The binder covered a mixed surface on a Euzebya ATP-dependent dethiobiotin synthetase, BioD: a tryptophan-bearing helix, the loop after it, and a largely nonpolar stretch of strand and loops near the C terminus, bordered by charged residues.

Target sequence: MTNGVLVTGTDVGVGTTTVAATLVASRPGAIHVRPVPTGTVQGRTLPLGLPPGLAARDVGARVERAHLLAPFSGLDLVVGEGAGGLLVELGTDGTTLADLAADLELPLVLVTRATAGALNHTRLTLEASWARGLRVLGLVVNGYPSDPDSATTTTLAELERMAPVMAVLPLLDHPPVAADLPRIEW

Starting 91-residue minibinder: MSDRVDENGRVRVRSPLDVARASLNQFDLLIAFLRRLVGSLTIEELEKIVSNYSEFAEEYIEKHEAEDPGLAASLRAAIASLREILRRAKQ

The predicted pose of the binder on its target:
């Protein structure tokens, strides 16, 4: 039985890769899995700017639910990372990270930023998760400014009212490296 | 200054016990969500949600009851509310 978490964003560009790396670094033995067709699939270069499943379909690739599940097989502890959001199509058959979470029986960690739209996007993601019986372990708020304005601090406070905020990670002026990643017990 | 970062705007991380304590808010919202939608969900869908979230709460109870019996009592009350929603839907 595979144990672990699946990491999804409430929007594009919220920093799911940084959060996934942080979670992997926090648990010895965790394996980072990205069930997301990118780059070149079945000898075909995927177009940029489309959801992964649509990009793969556009070039005639066939990436289905079983293909997306296969990288998890035989692993004891995983951090799975989606792309773009919970209901983004990852497979050419329409498979989403929500489908993988249900199949693997793994809880979700939601990544967001305390910016405009975050409250709506987070609530929509939570309701979609709840309606599918998916467990949400909590939120990670990424890219938090060192001198936040009142709109930012209010947004964080309201996120806390929706689900546990497991961590708040700072806005960095550089790409994250290992020394920037705090320990998040999960 | 935000309660979620220190005085210098640095990382704050909740302990697992504090995550479990904060999860009570999510359980309250989930229960309200299910009560609003009970007529729109099949019994099978509702059973899955109630089972998965009851198990979720039970894991927190198992891990933290010795340290925080009050949290465990609140989580048991959340489980009872989830089961009541399912029971009423089956009537």
């Amino acid at each position: 039985m595979t144990n672990g978490v699946l990491v999804t964003g409430t929007d594009v560009g919220v920093g799911t890769t940084t959060v996934a790396a942080t979670l992997v670094a926090s648990r010895p033995g965790a394996i980072h899995v990205r069930p997301v067709p990118t780059g070149t699939v079945q000898g075909r270069t995927l177009p940029l700017g489309l959801p992964p499943g649509l990009a793969a379909r556009d070039v005639g690739a066939r990436v289905e639910r079983a293909h997306l599940l296969a990288p998890f097989s035989g692993l004891d502890l995983v951090v799975g990372e989606g792309a773009g959001g919970l209901l983004v199509e990852l497979g050419t058959d329409g498979t989403t990270l929500a489908d993988l979470a249900a199949d693997l029986e793994l809880p979700l960690v939601l990544v967001t930023r305390a910016t405009a739209g975050a409250l709506n996007h987070t609530r929509l993601t939570l309701e979609a998760s709840w309606a599918r019986g998916l467990r949400v372990l909590g939120l990670v708020v990424n890219g938090y400014p060192s001198d936040p304005d009142s709109a930012t601090t209010t947004t964080l406070a309201e996120l806390e009212r929706m689900a546990p905020v497991m961590a708040v990670l700072p806005l960095l002026d550089h790409p994250p490296v290992a020394a920037d990643l705090p320990r998040i017990e999960w | 200054m935000s309660d979620r970062v220190d005085e210098n705007g640095r990382v704050r991380v909740r302990s697992p016990l504090d995550v479990a304590r904060a999860s009570l808010n999510q359980f309250d919202l989930l229960i309200a969500f299910l009560r609003r939608l009970v007529g729109s969900l099949t019994i099978e869908e509702l059973e899955k949600i109630v089972s998965n979230y009851s198990e979720f709460a039970e894991e927190y109870i198992e891990k933290h009851e010795a340290e925080d019996p009050g949290l465990a009592a609140s989580l048991r009350a959340a489980i009872a509310s989830l089961r009541e929603i399912l029971r009423r839907a089956k009537q």

All structures and binding outcomes here were predicted computationally, not measured.

In the starting model, the binder's N-terminal loop paired with the target backbone at M166 and V168. Its first helix crossed target P164 and W130, and its second followed target G133 to L137. Each variant was built on the best design so far, called the working design, and its edits were carried forward only where stated.

Once R14F and N52Y were made, the predicted interaction was severely undermined. Binder loop residue R14 had formed a salt bridge with target E160 and paired with the M166 backbone, while N52, in the second helix, had hydrogen-bonded to the target's G133 backbone. The variant could not be placed reliably. Aromatic rings may have suited these polar roles poorly, but the edits could not be separated.

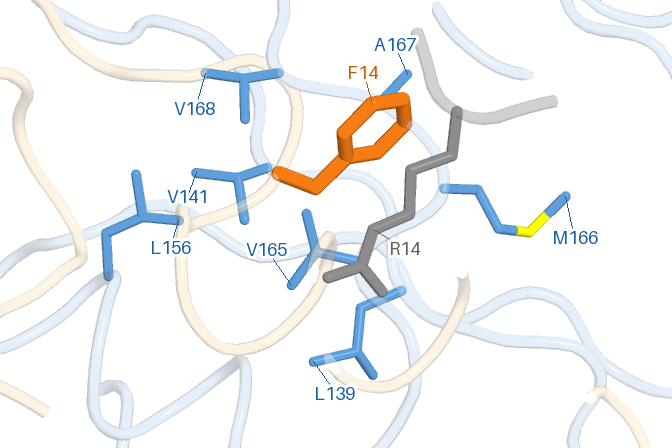
R14F overlaid on the earlier pose near target V165, M166 and V168, with the old side chain gray, the new one orange and target residues blue. Here and below, any dashes link polar atoms that lie close in one sampled model; some don't hold up in repeat predictions, and the text doesn't count them.

In simulations of the complex, the A22I variant was predicted to bind far less favorably than the working design. The alanine, in the first helix, had rested against target P164, and no dependable pose emerged with isoleucine. A side chain that branches next to the backbone may have fitted poorly at this close approach.

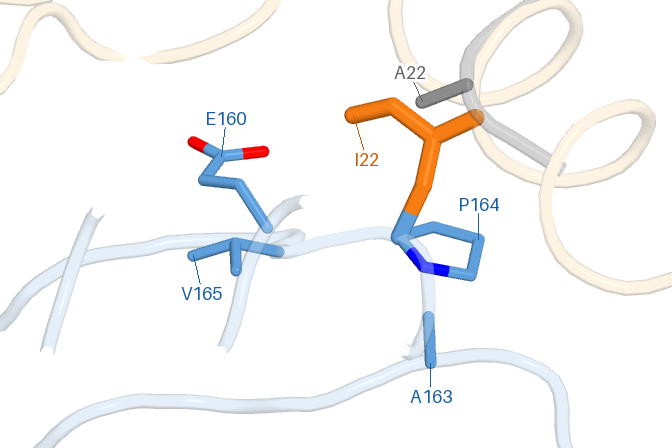
A22I beside target E160, A163, P164 and V165.

The R12K and R36K variant, set against the working design, was predicted to be a roughly equivalent binder. In the binder's loop, K12 kept the backbone hydrogen bond to target V168, which needs no particular side chain, and also packed against that valine. In the first helix, R36 had bridged to target E127 while lying near the like-charged R123, whereas K36 made no lasting contact. Losing an attraction and a repulsion together may have balanced out.

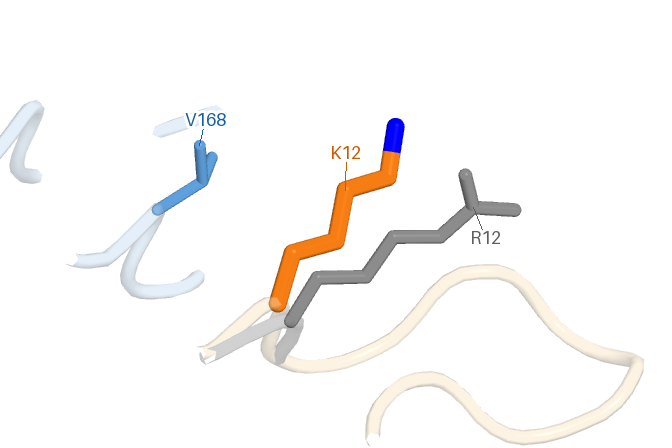
R12K beside target V168.

For R14F with S23V, the computed consequence for complex formation was a large loss. Phenylalanine again removed the charge that paired with target E160, while S23, in the first helix, had only grazed target P164. The binder's placement became uncertain. The recurrence cast suspicion on R14F, although it was never tested alone.

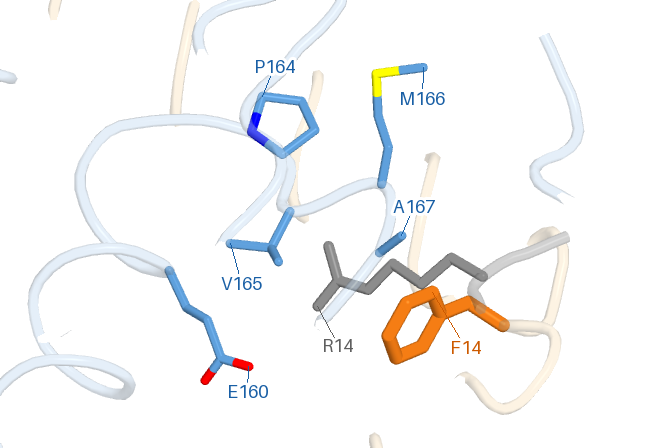
R14F near target E160, P164 and M166.

With K48E in place, the modelled interaction was greatly weakened. K48, in the second helix, had only brushed target R132, and the variant had no reliable pose. The contacts did not explain this result, since a glutamate might have been expected to suit a nearby arginine.

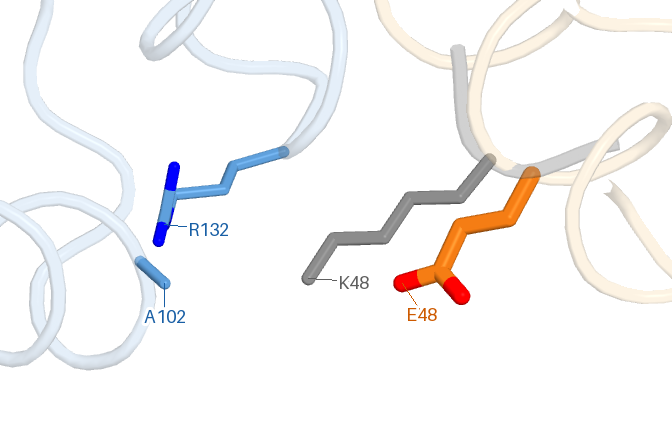
K48E overlaid on the earlier pose near target A102 and R132.

The R36A variant was modelled as binding much less favorably than the working design. Alanine could not reproduce the salt bridge to target E127, and no trustworthy placement was found. Because lysine had also lost that bridge without evident cost, side-chain length or general positive charge may have mattered more than the specific pairing.

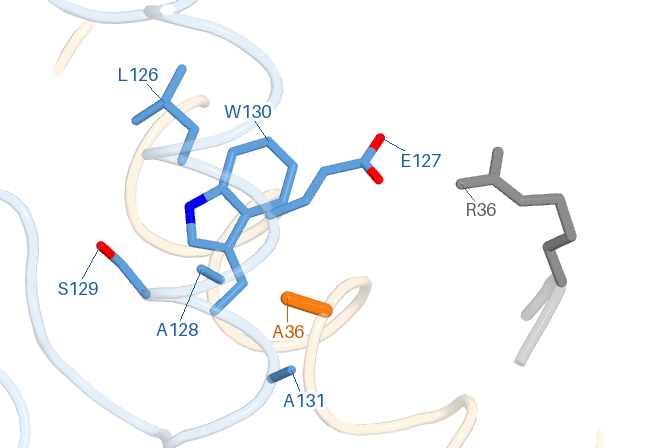
R36A overlaid on the earlier pose near target E127, W130 and A131.

Compared with the working design, the L30W and F56K variant was a far weaker predicted binder. L30, in the first helix, had lain against target W130, and F56, in the second, against target R135, V136 and L137. The new pose was unresolved. Crowding by the larger tryptophan was a plausible cause, as was replacing a nonpolar ring with a positive charge beside target R135.

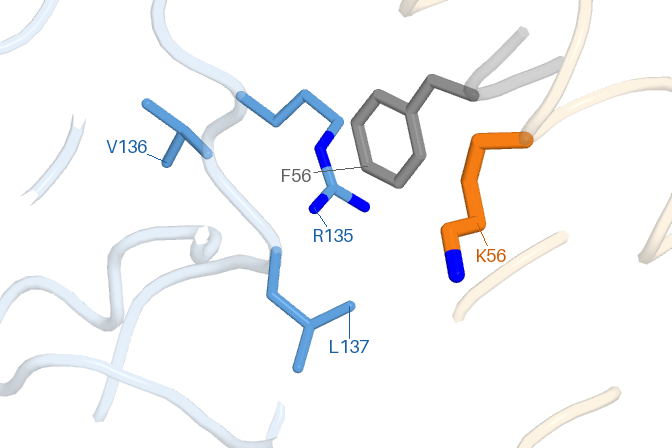
F56K beside target R135, V136 and L137.

V19P with Q26D brought a large loss in predicted complex formation. In the first helix, V19 had contacted target P164 and M166, while Q26 had hydrogen-bonded to target W130 and the V136 backbone. The variant lacked a credible pose. Either edit could have been responsible, since proline can distort a helix, and aspartate is shorter than glutamine and lacks its hydrogen-bond donor.

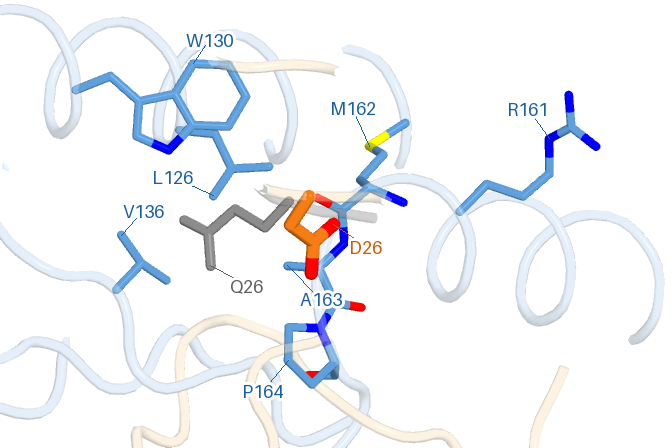
Q26D overlaid on the earlier pose near target W130, V136 and A163.

Once R4H and N25I were introduced, the computed interaction was sharply undermined. Binder loop residue R4 had formed a salt bridge with target E160, and N25, in the first helix, had lightly touched target E160 and R161. No new contacts could be assigned with confidence. The cost may have come from losing the bridge or from putting a branched, nonpolar residue beside charged ones.

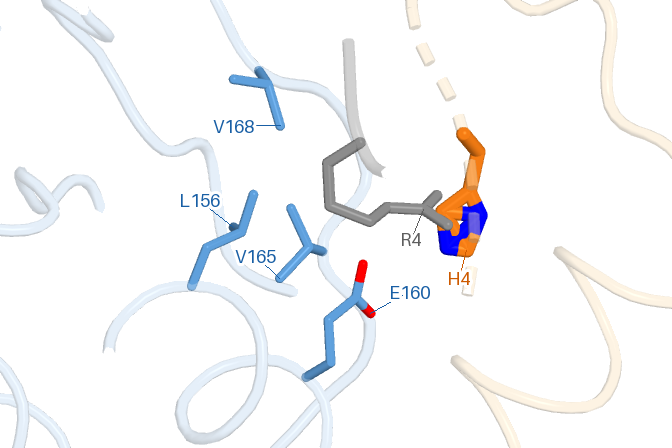
R4H overlaid on the earlier pose near target L156, E160 and V168.

In simulations, the F33Y variant was predicted to bind more favorably than the working design, and it became the new working design. The first-helix ring still lay against target E127 and W130 but no longer against A131, and binder I49 lost its contact with target G133. A ring with a polar hydroxyl may have better suited a site shared by tryptophan and glutamate, although no new hydrogen bond accounted for the gain.

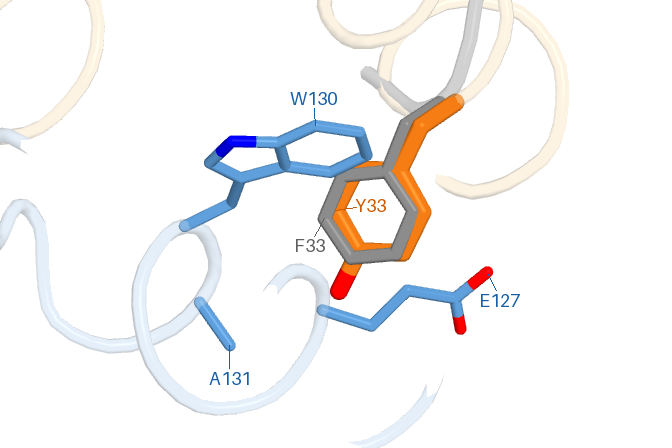
F33Y beside target E127, W130 and A131.

The A22Y variant, set against this working design, was a comparable binder in the prediction. Tyrosine kept the contact with target P164 and reached E160, while binder R14 gained a hydrogen bond to the target's V165 backbone. This tolerance suggested that isoleucine's shape, more than its size, had been the earlier problem, although the two were tested in different backgrounds.

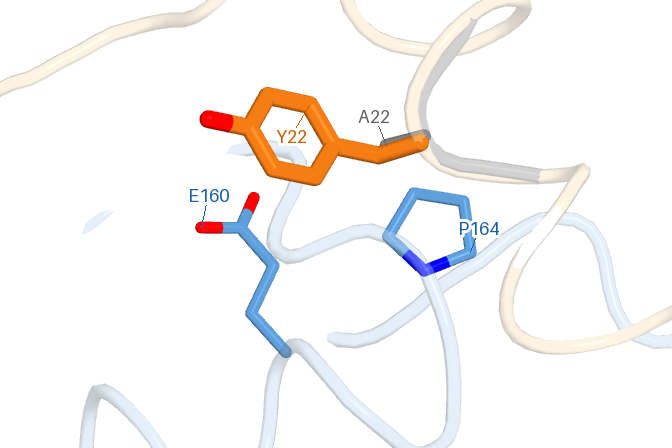
A22Y beside target E160 and P164.

P16K with L29G made no appreciable difference to computed complex formation. At the start of the first helix, K16 kept proline's packing against target E185, hydrogen-bonded to it through the backbone and reached W186. Farther along, glycine gave up leucine's packing against target W130 and M162, only skimming W130. A gain at one site may have offset a loss at the other.

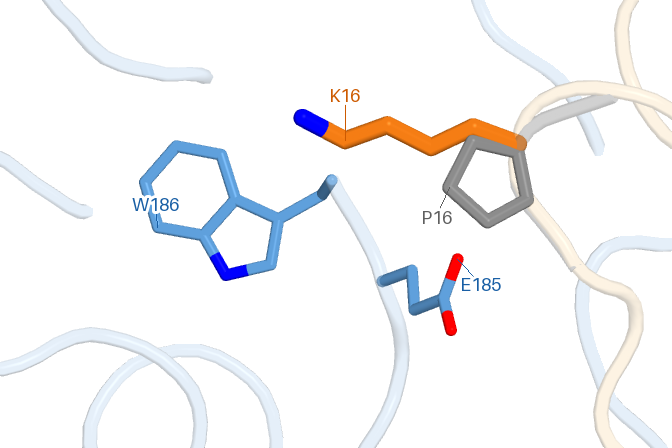
P16K beside target E185 and W186.

After R4N and V5T were made, the predicted interaction was essentially preserved. These binder loop positions had touched the target in the starting model, but neither held a steady contact in the working design or the variant, which probably explained the tolerance.

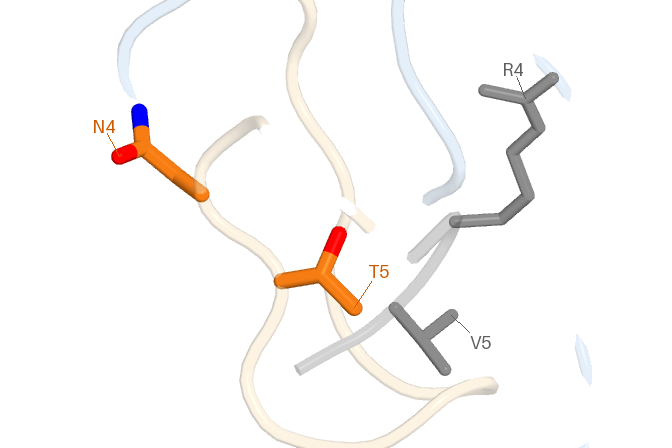
R4N and V5T with the old binder overlaid on the new pose and no target residue near enough to draw.

In the simulated complex, the R4Y variant was computed to bind about as favorably as the working design. Tyrosine settled against target E160 and V168, where arginine had made no lasting contact. Added packing at this end of the loop apparently contributed little.

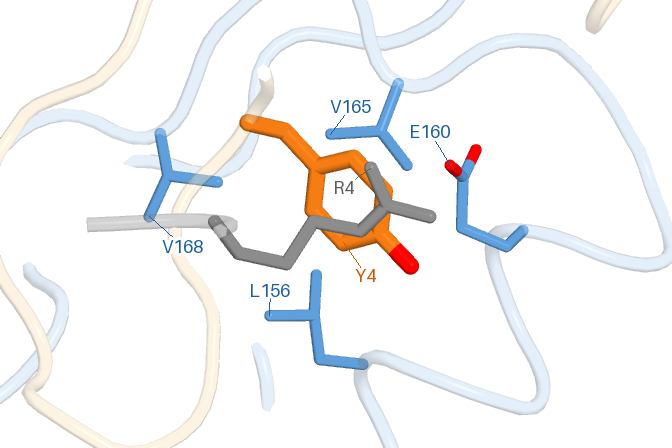
R4Y near target L156, E160, V165 and V168.

Relative to the working design, the F56D variant was predicted to be a much weaker binder. Aspartate formed a salt bridge with target R135 but gave up the ring's contacts with V136 and L137. Despite some new contacts elsewhere, binder E59 lost its own bridge to R135, and binder I49 left target A131. Together with the variant containing F56K, this suggested that the site needed nonpolar coverage that neither charge supplied.

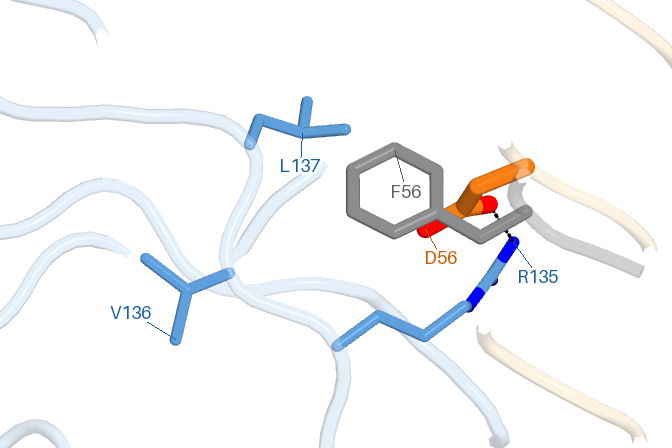
F56D beside target R135, V136 and L137.

For V11W with L41F, the modelled consequence for complex formation was a gain, and both edits entered the working design. In the binder's N-terminal loop, W11 kept valine's contact with target P182 and exchanged P170 for L169, while binder R10 took up P170. In the loop between the first two helices, F41 reached target A131, where leucine had made no steady contact. Binder R4 and R14 also gained hydrogen bonds to the target backbone at R183 and V165, respectively. Larger rings plausibly filled nonpolar space at both ends of the interface, but neither edit could be credited alone.

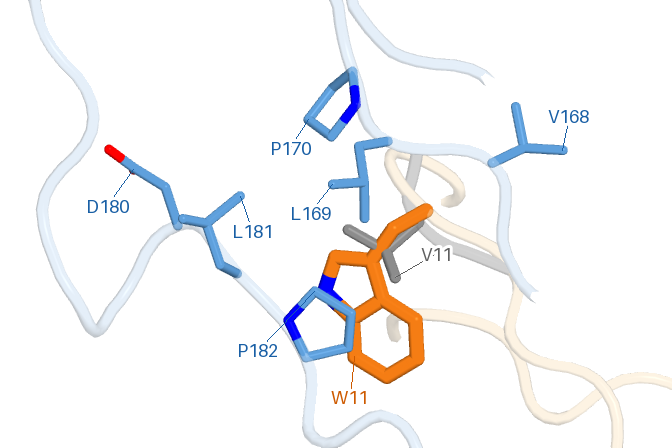
V11W near target L169, P170 and P182.

Once K48L was made, the computed interaction remained much as in the working design. Leucine only brushed target R132, as lysine had, along with G133. The positive charge therefore seemed dispensable here, and the earlier loss with glutamate may have reflected the added negative charge.

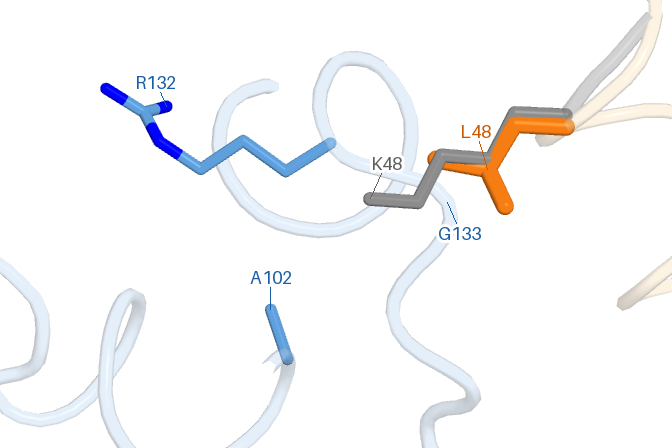
K48L near target A102, R132 and G133.

The best design overall carried V11W, F33Y and L41F. It was predicted to bind far better than the starting design, with a confidently modelled interface.

Final sequence: MSDRVDENGRWRVRSPLDVARASLNQFDLLIAYLRRLVGSFTIEELEKIVSNYSEFAEEYIEKHEAEDPGLAASLRAAIASLREILRRAKQ

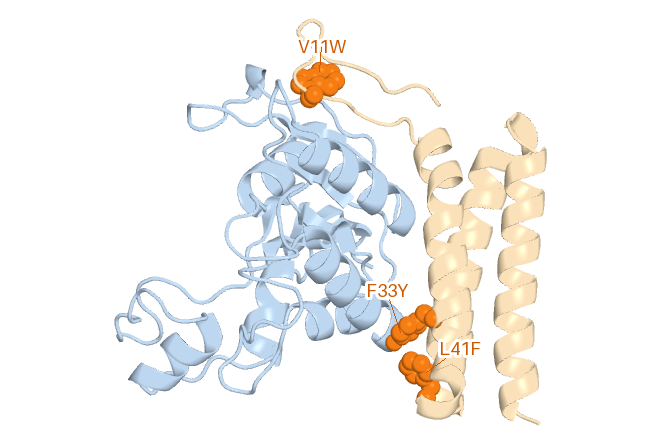
The final complex, with the target pale blue, the binder pale orange and the V11W, F33Y and L41F side chains as orange spheres.

The predictions favored a binder that surrounded target W130 and its adjoining loop with nonpolar and aromatic side chains: L29, L30, Y33, I49, Y53 and F56. Single edits most directly supported tyrosine at binder position 33 and phenylalanine at 56, while the rings at 11 and 41 were favored as a pair. The preferred models also kept polar anchors, with binder Q26 bonded to target W130 and V136, binder R14 bridged to target E160, and the backbone of binder positions 12 and 14 paired with target V168 and M166. A long, positive side chain appeared useful at binder position 36, whereas 4 and 5 tolerated some change. The predictions disfavored charge at 56, glutamate at 48, alanine at 36 and isoleucine at 22. Less certainly, because they came only from combined edits, they also argued against replacing binder R14 or Q26.